Engineer: A phenylalanine on one helix of our target, an SCP2 domain-containing protein from Eumetazoa, meets three side chains of a 76-residue minibinder.

The target is: MSLQSDAVFQKIIDGLKDNEAKAKSVNGVFLYKITKGGKVAKEWTLDCKNAKAYEGPAQGVKVDTTLTVADEDMVDIALGKLNPQAAFMKGKLKIAGNIMLTQKLAPLLKTDAKL

The starting binder is: SDEEILEEFDEESMELIERLDAGDEEAFEAIEELKDKYVRRLRRRPGGERAAEKVAAMFLEFLIFHFIEQLIRASQ

The two are predicted to dock like this:
């Protein structure tokens, strides 16, 4: 099934290829469940431990965080039309997972927020 | 209410995220400090643990999407 958010995930695939070292430093696995009509239509795995992203469930790694969002909303977030925090507050984005990833992510992203 | 406190966090964090996007590198640390402030505030309230978990989840979400934004920009 072809979804509008497929293009967003292709850009993520490309970004992981260009930034393997940074992705591996994150050392986390994210599962996106993309919904259409209230049902999961597609899943994407962002396997930062191996610096790759692919359609479908995680293979050979444990998922740390699962994000559930509608196809249209994922596109709107990527375009800057919908703030991810506001989407969470409105129930449009659901997140479940290992809060300990915060401890790994925050220091890495502080370094890259220079200037 | 807990919901009003969550809305305050959302509003304040959005302002800091805009500053971060404009190049204010101190804004990232300010967002992290804001999250800690609101988590503590909510945990002191009767029944506030659920709302505190939501603030923590919002911060994790911010980190994940900020990382993804950096990946997309680097590949463009």
């Amino acid at each position: 099934m072809s979804l509008q958010s497929d293009a967003v995930f292709q850009k993520i695939i490309d970004g992981l290829k260009d930034n393997e070292a940074k992705a591996k430093s994150v050392n986390g696995v994210f599962l996106y469940k993309i919904t259409k009509g209230g049902k999961v239509a597609k899943e994407w795995t962002l396997d930062c431990k191996n610096a790759k992203a692919y359609e479908g469930p995680a293979q050979g790694v444990k998922v740390d965080t699962t994000l559930t969002v509608a196809d249209e909303d994922m596109v709107d977030i990527a375009l800057g039309k919908l703030n991810p925090q506001a989407a969470f507050m409105k129930g449009k984005l659901k997140i479940a997972g290992n809060i300990m990833l915060t401890q790994k992510l925050a220091p890495l992203l502080k370094t890259d927020a220079k200037l | 209410s807990d919901e009003e406190i969550l809305e305050e966090f959302d509003e304040e964090s959005m302002e800091l995220i805009e500053r971060l996007d404009a190049g204010d590198e101190e804004a990232f640390e300010a967002i992290e400090e804001l999250k800690d402030k609101y988590v503590r505030r909510l945990r002191r309230r009767p029944g506030g643990e659920r709302a505190a978990e939501k603030v923590a989840a919002m911060f994790l979400e911010f980190l994940i999407f900020h990382f993804i934004e950096q990946l997309i920009r680097a590949s463009q």

Analyst: That is target Phe88, beside a largely hydrophobic surface that holds the binder's third helix. All structures and changes in binding here are computed, not measured. Each candidate makes substitutions in the template, meaning the best binder so far.

Engineer: Binder Ile64, in helix 3, rests against target Phe30, Thr65 and Leu67. Hypothetically, would Ile64Phe make binding worse or better?

Analyst: Worse, by prediction. The candidate cannot be placed reliably on the target, so its contacts are unknown. The ring may be too bulky for this spot.

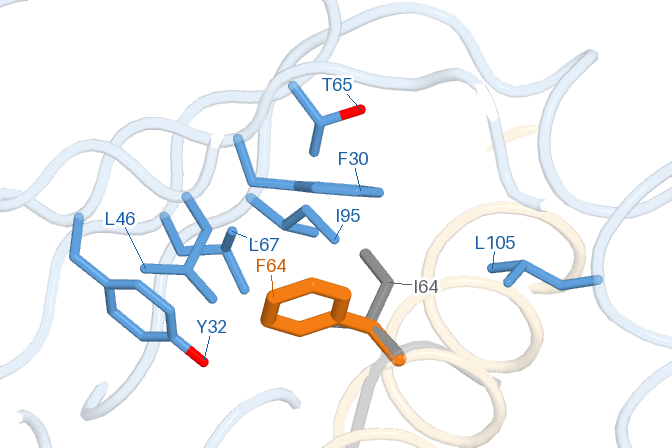
Ile64Phe near target Phe30, Thr65 and Leu67, with the old side chain gray, the new one orange and target residues blue. Throughout, dashed lines are the polar contacts of just the one model drawn; the text counts only contacts that most of the models share.

Engineer: Binder Glu61, in the same helix, touches target Pro84, Phe88 and Leu93. With Glu61Ile, would the complex be more or less stable?

Analyst: Far more stable in the model, and this becomes the template. Isoleucine keeps those neighbors and adds target Ile95. It probably fills this oily pocket without the cost of burying a charge.

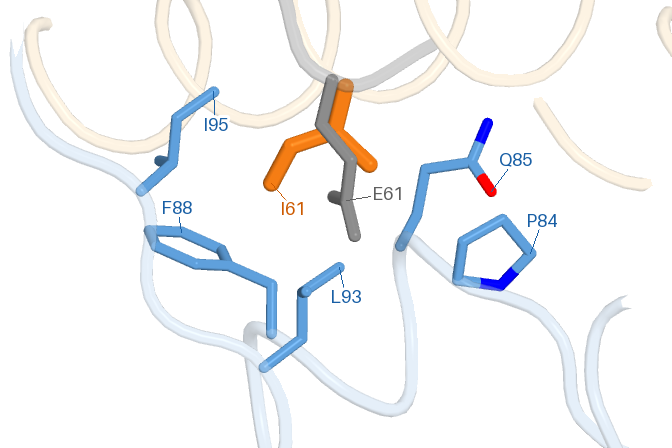
Glu61Ile among target Pro84, Phe88, Leu93 and Ile95.

Engineer: Binder Ile64 meets target Phe30 and Leu67, while binder Phe67 lies against Lys22, Ala23, Val26, Cys48 and Leu109. Is Ile64Pro with Phe67Pro expected to enhance or reduce affinity?

Analyst: Expected to reduce it greatly. No dependable binding arrangement emerges. Proline lacks the backbone hydrogen a helix needs, so two of them likely disrupt helix 3.

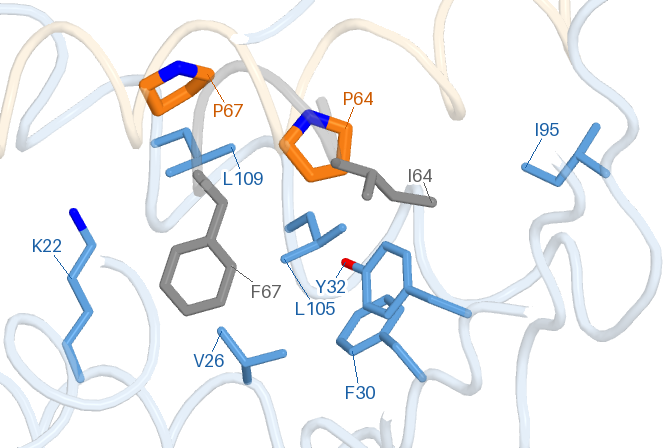
Phe67Pro and Ile64Pro, laid onto the template's pose, near target Val26, Phe30 and Leu109.

Engineer: Binder Phe28, in helix 2, touches target Ala106, Leu109 and Lys110. Binder Ile64 meets Phe30 and Leu67, and binder Ile68 meets Ile12 and Tyr32. Do Phe28Trp, Ile64Asn and Ile68Ala enhance affinity over the template?

Analyst: No, predicted affinity is diminished. Tryptophan loses target Ala106, asparagine hydrogen-bonds to Tyr32 but leaves Phe30, and alanine hardly reaches its neighbors. The new bond probably cannot repay the lost hydrophobic packing.

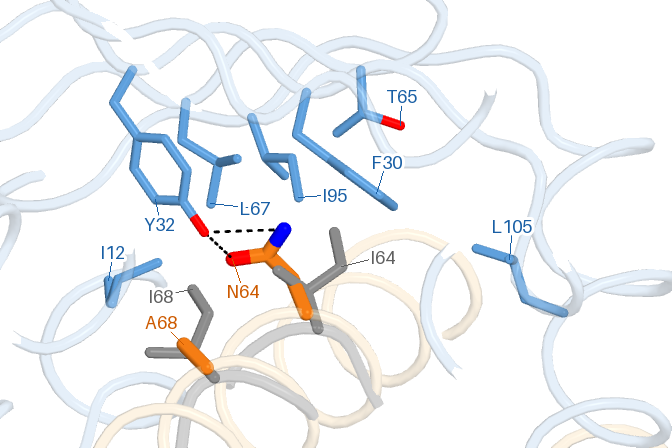
Ile64Asn and Ile68Ala near target Ile12, Phe30, Tyr32 and Leu67.

Engineer: Binder Ile17, in helix 1, grazes target Gln85, while Ala56 and Glu69 in binder helix 3 have no lasting target contact. Your verdict on Ile17Gln, Ala56Leu and Glu69Met: tighter, looser or the same?

Analyst: Tighter, as modelled, and all three enter the template. Glutamine hydrogen-bonds to target Asn83 and Gln85, leucine reaches Ile99, and methionine reaches Ala78. Each matches its partners' polarity, so any of them could contribute.

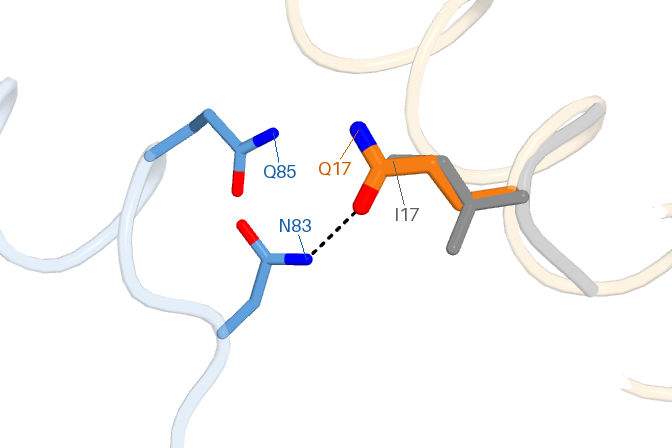
Ile17Gln beside target Asn83 and Gln85.

Engineer: Binder Leu60, in helix 3, contacts target Ile95, Ile99 and Thr102. Binder Leu71 contacts Ile12, Leu16 and Asn19, and the binder's terminal Gln76 brushes Lys11. Any binding benefit from Leu60Ile, Leu71Thr and Gln76Tyr?

Analyst: None. The set is a large predicted liability. Isoleucine retains only target Thr102, threonine trades Asn19 for Gly15, and tyrosine finds no steady partner. Side chains that branch next to the backbone may fit these leucine sites poorly.

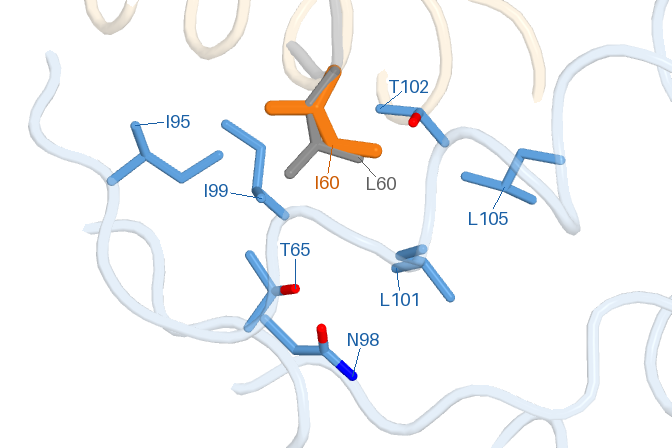
Leu60Ile near target Ile95, Ile99 and Thr102.

Engineer: Binder Leu60 starts from those same contacts, and binder Ile72 leans on target Lys11 and Ile12. Would Leu60Val with Ile72Pro make binding worse or better?

Analyst: Much worse, the prediction says. Valine keeps leucine's partners and adds target Gln103, while proline loses Ile12. A distorted helix end is plausible, but valine's share cannot be separated.

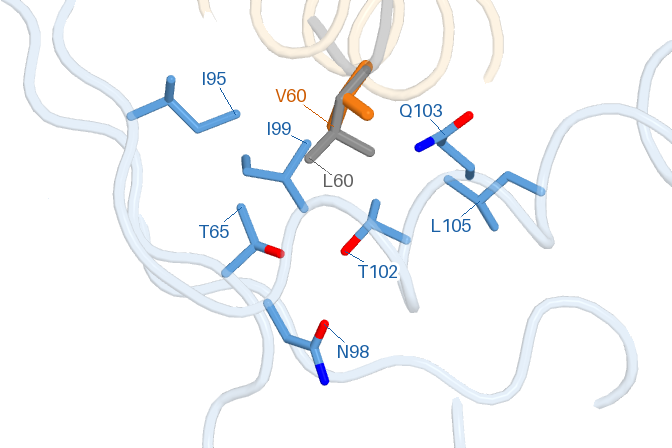
Leu60Val near target Ile95, Ile99, Thr102 and Gln103.

Engineer: Binder Phe59 covers target Thr102 and Ala106, binder Leu60 sits by Ile95 and Ile99, and binder Phe67 by Lys22 and Val26. Would Phe59Met, Leu60Ser and Phe67Met leave the complex more or less stable?

Analyst: Less stable, as computed. Binder Met59 keeps only target Thr102. Serine hydrogen-bonds to the backbone of target Ile99 but loses Ile95 and Thr102, and binder Met67 exchanges Lys22 and Ala23 for Phe30. Reduced hydrophobic bulk is a likely cost.

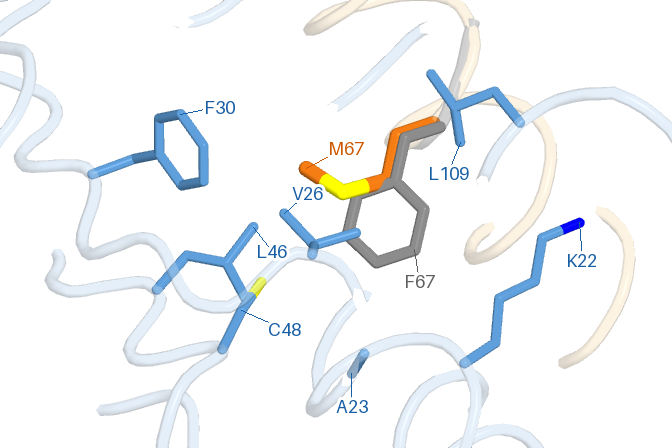
Phe67Met among target Lys22, Val26, Phe30, Cys48 and Leu109.

Engineer: Binder Lys54, in helix 3, skims target Phe88, while binder Ile64 and Ile68 cover target Phe30, Leu67, Ile12 and Tyr32. Does the Lys54Val, Ile64Leu and Ile68Pro candidate show enhanced affinity?

Analyst: No, modelled affinity is sharply diminished. Valine only grazes target Phe88 and Met89. Leucine adds target Thr65 and a backbone hydrogen bond with Tyr32, while proline keeps just Ile12. Proline within the helix is the chief suspect, though it is not isolated.

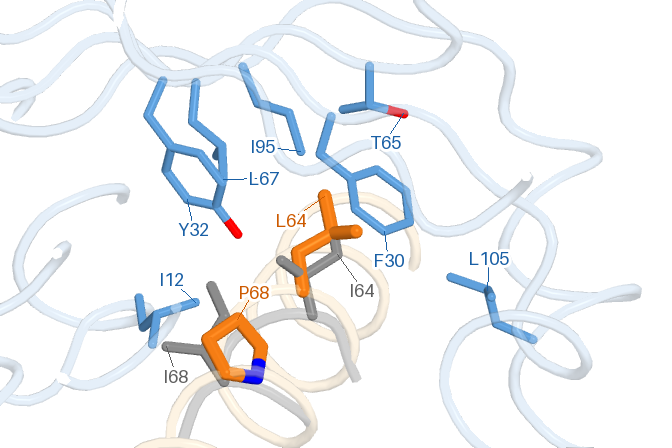
Ile64Leu and Ile68Pro near target Ile12, Phe30, Tyr32 and Leu67.

Engineer: Binder Leu6, in helix 1, touches target Met89, and binder Ile61 nestles among Pro84, Gln85, Phe88, Leu93 and Ile95. Any benefit from Leu6Val with Ile61Met?

Analyst: None. It is a predicted liability. Both positions keep their partners, so the contacts do not readily explain it. Flexible methionine may fit less snugly than isoleucine.

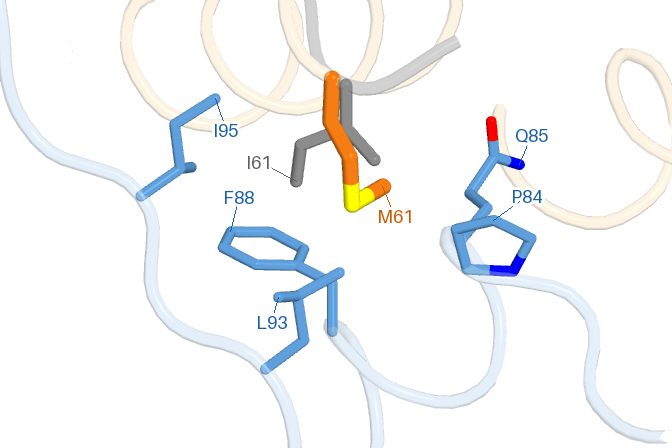
Ile61Met among target Pro84, Gln85, Phe88, Leu93 and Ile95.

Engineer: Take Leu60Pro alone, replacing the leucine against target Ile95, Ile99 and Thr102. Tighter, looser or the same?

Analyst: Far looser, by prediction. Proline only brushes target Ile99 and Thr102, and binder Leu56 and Phe59 also lose contacts. It probably both removes a hydrophobic anchor and disturbs the helix.

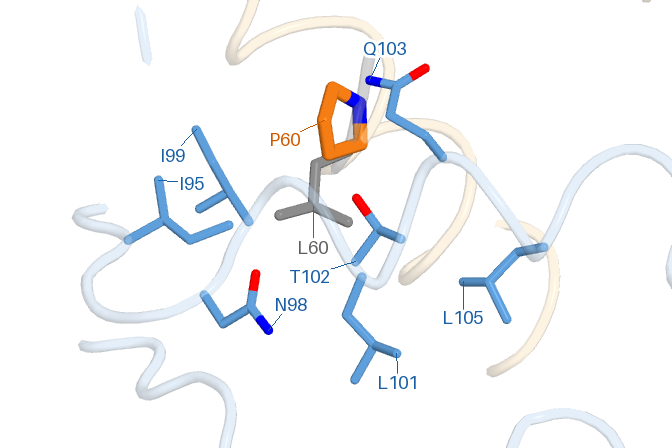
Leu60Pro near target Ile95, Ile99 and Thr102.

Engineer: Binder Glu29, in helix 2, forms a salt bridge with target Lys110. Binder Phe62 touches Gln85, and binder Leu71 touches Ile12, Leu16 and Asn19. Would Glu29Lys, Phe62Ile and Leu71Phe make binding worse or better?

Analyst: Much worse in the model. The salt bridge disappears, isoleucine stays on target Gln85, and phenylalanine leaves Ile12 while gaining Gly15 and Ala23. Both the charge reversal and the bulkier ring could be responsible.

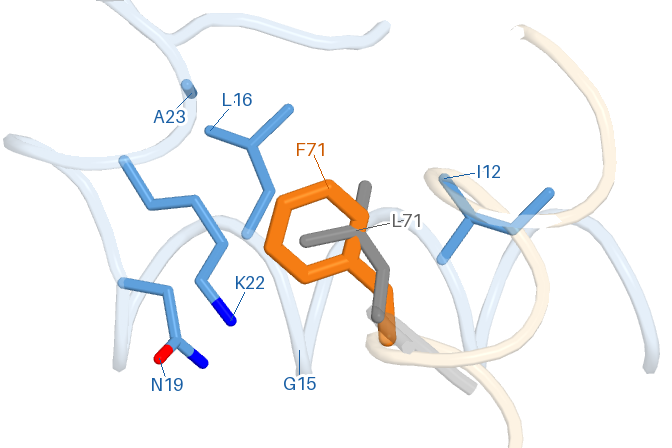
Leu71Phe near target Ile12, Gly15, Leu16, Asn19 and Ala23.

Engineer: Binder Asp10, in helix 1, hardly reaches target Gln85, Ala86 and Met89, and binder Ala57, in helix 3, rests on Phe88. With Asp10Leu and Ala57Glu, is the complex more or less stable?

Analyst: Predicted to be far more stable, so both join the template. Leucine settles against all three of aspartate's neighbors, and glutamate touches target Phe88 and Ile95. Covering target Ala86 and Met89 with a nonpolar side chain plausibly helps, though the pair shares the result.

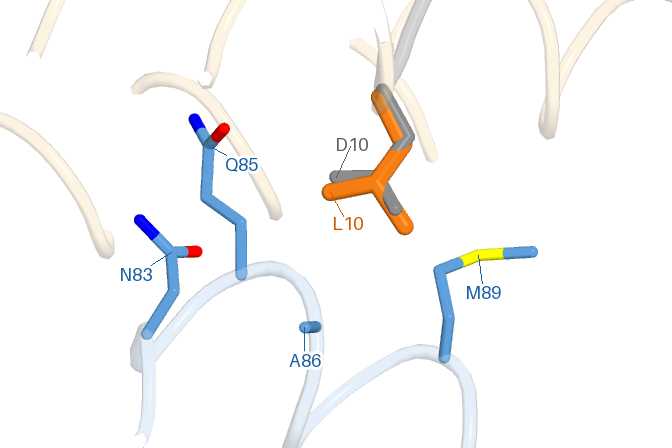
Asp10Leu beside target Gln85, Ala86 and Met89.

Engineer: Binder Phe9, in helix 1, grazes target Gln85. Binder Ile64 contacts Phe30, Thr65 and Leu67, and binder Ser75, ending helix 3, meets Lys11 and Asp14. Should Phe9Ile, Ile64Thr and Ser75Asp enhance or reduce affinity?

Analyst: They are expected to reduce it. Binder Ile9 has no steady partner, threonine loses target Thr65, and the new aspartate lies near target Asp14. Charge repulsion and a hydroxyl in an oily site are both likely costs.

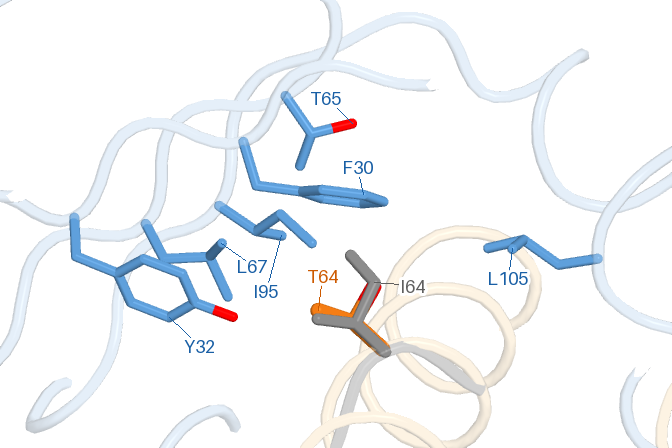
Ile64Thr near target Phe30, Thr65 and Leu67.

Engineer: Binder Met58 lies on target Gln85, Phe88 and Met89, with a backbone hydrogen bond to Gln85. Binder Ile61 fills the pocket by target Pro84 and Leu93. Do Met58Gln and Ile61Tyr enhance affinity?

Analyst: No, computed affinity is greatly diminished. Glutamine keeps methionine's neighbors. Tyrosine hydrogen-bonds to the backbone of target Leu93, Lys94 and Ile95 but leaves Pro84 and Gln85, suggesting that it is too large to sit where isoleucine does.

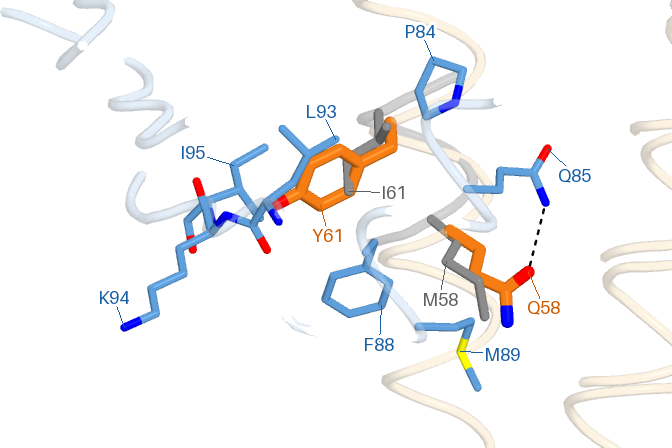
Ile61Tyr and Met58Gln near target Gln85, Phe88, Met89, Leu93 and Lys94.

Engineer: Binder Phe28 touches target Ala106, Leu109, Lys110 and Ala113, binder Phe59 covers Thr102 and Ala106, and binder Ile61 occupies its pocket beside Phe88. Any benefit from Phe28Tyr, Phe59Leu and Ile61Glu?

Analyst: None, and the predicted loss is large. Tyrosine hydrogen-bonds to the backbone of target Leu109 but loses both alanines, leucine merely skims Thr102, and glutamate loses Phe88 despite bonding to Gln85's backbone. Returning charge to this pocket likely hurts, given how Glu61Ile fares alone.

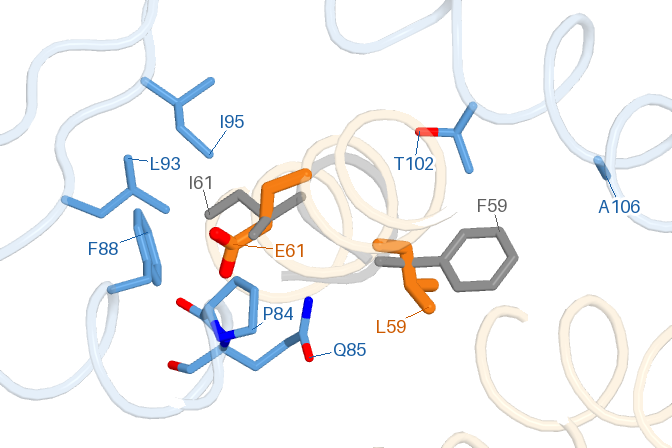
Ile61Glu and Phe59Leu near target Gln85, Phe88, Thr102 and Ala106.

Engineer: Binder Phe9 brushes target Gln85, binder Glu57 touches Phe88 and Ile95, and binder Phe59 touches Thr102 and Ala106. Your verdict on Phe9Tyr, Glu57Ala and Phe59Tyr?

Analyst: About the same predicted binding, so the template stays. Binder Tyr9 still grazes target Gln85, alanine keeps only Phe88, and binder Tyr59 keeps only Thr102. Tolerating alanine again hints that Asp10Leu matters more than Ala57Glu in their joint gain.

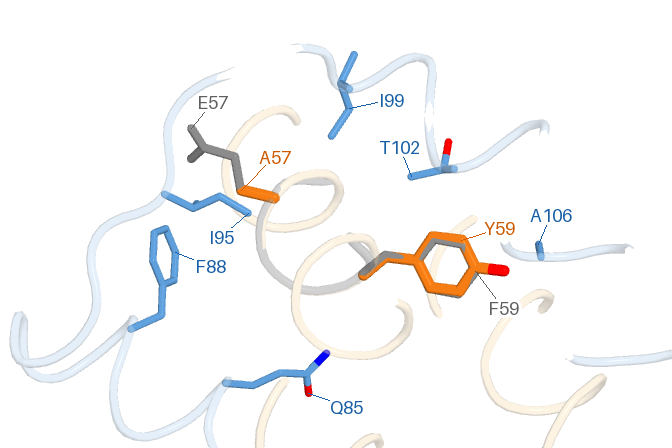
Glu57Ala and Phe59Tyr near target Phe88, Ile95, Thr102 and Ala106.

Engineer: From those same contacts at binder Glu57 and Phe59, would Glu57Leu with Phe59Met make binding worse or better?

Analyst: Neither, as modelled, and the template is unchanged. Leucine adds target Ile99, while methionine only skims Gln85 and Thr102. These positions may be tolerant, or a gain and a loss may cancel.

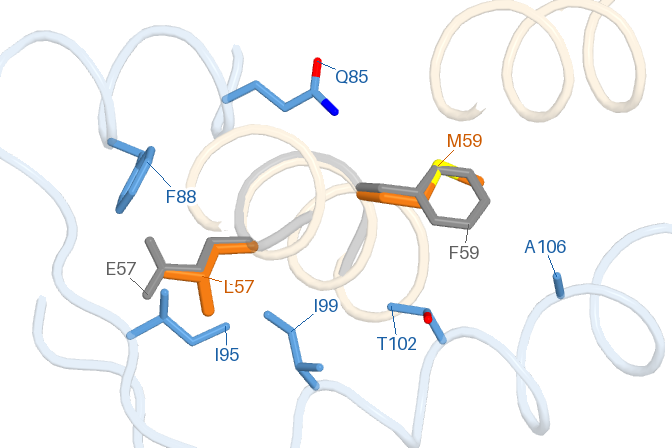
Glu57Leu and Phe59Met near target Phe88, Ile95, Ile99 and Thr102.

Engineer: Which design comes out best overall?

Analyst: The one carrying Asp10Leu, Ile17Gln, Ala56Leu, Ala57Glu, Glu61Ile and Glu69Met. It is predicted to bind far better than the start, with a confidently modelled interface.

Its sequence is: SDEEILEEFLEESMELQERLDAGDEEAFEAIEELKDKYVRRLRRRPGGERAAEKVLEMFLIFLIFHFIMQLIRASQ

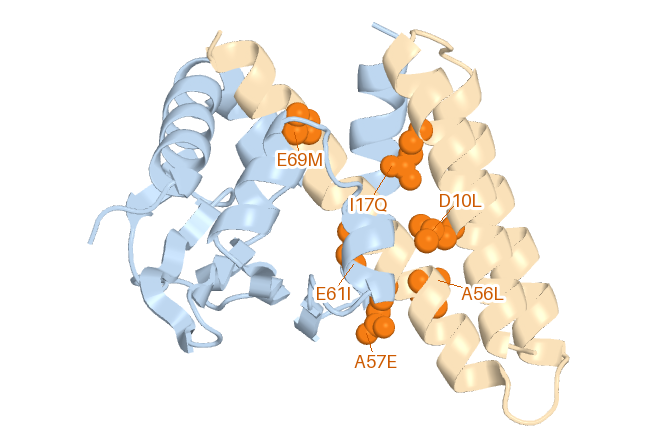
The final complex, with the target pale blue, the binder pale orange and side chains that differ from the start as orange spheres.

Engineer: So what does this target want from a binder?

Analyst: The predictions favor an unbroken third helix with a hydrophobic face. The clearest preference is binder Ile61 in the pocket beside target Phe88, where candidates carrying glutamate, methionine or tyrosine fare worse. They also favor keeping the binder's aliphatic Leu60, Ile64, Ile68, Leu71 and Ile72 and its aromatic Phe67, though most of that evidence comes from combined substitutions.

Around that core, the favored binder places nonpolar Leu10, Leu56 and Met69 against target Met89, Ile99 and Ala78, respectively, and offers polar Gln17 to target Asn83 and Gln85. Binder positions 57 and 59 appear more forgiving. The predictions argue against proline in helix 3, large rings or polar groups at binder positions 61 and 64, and probably like charges facing target Asp14 or Lys110. Extra hydrogen bonds do not appear to make up for a poorer hydrophobic fit.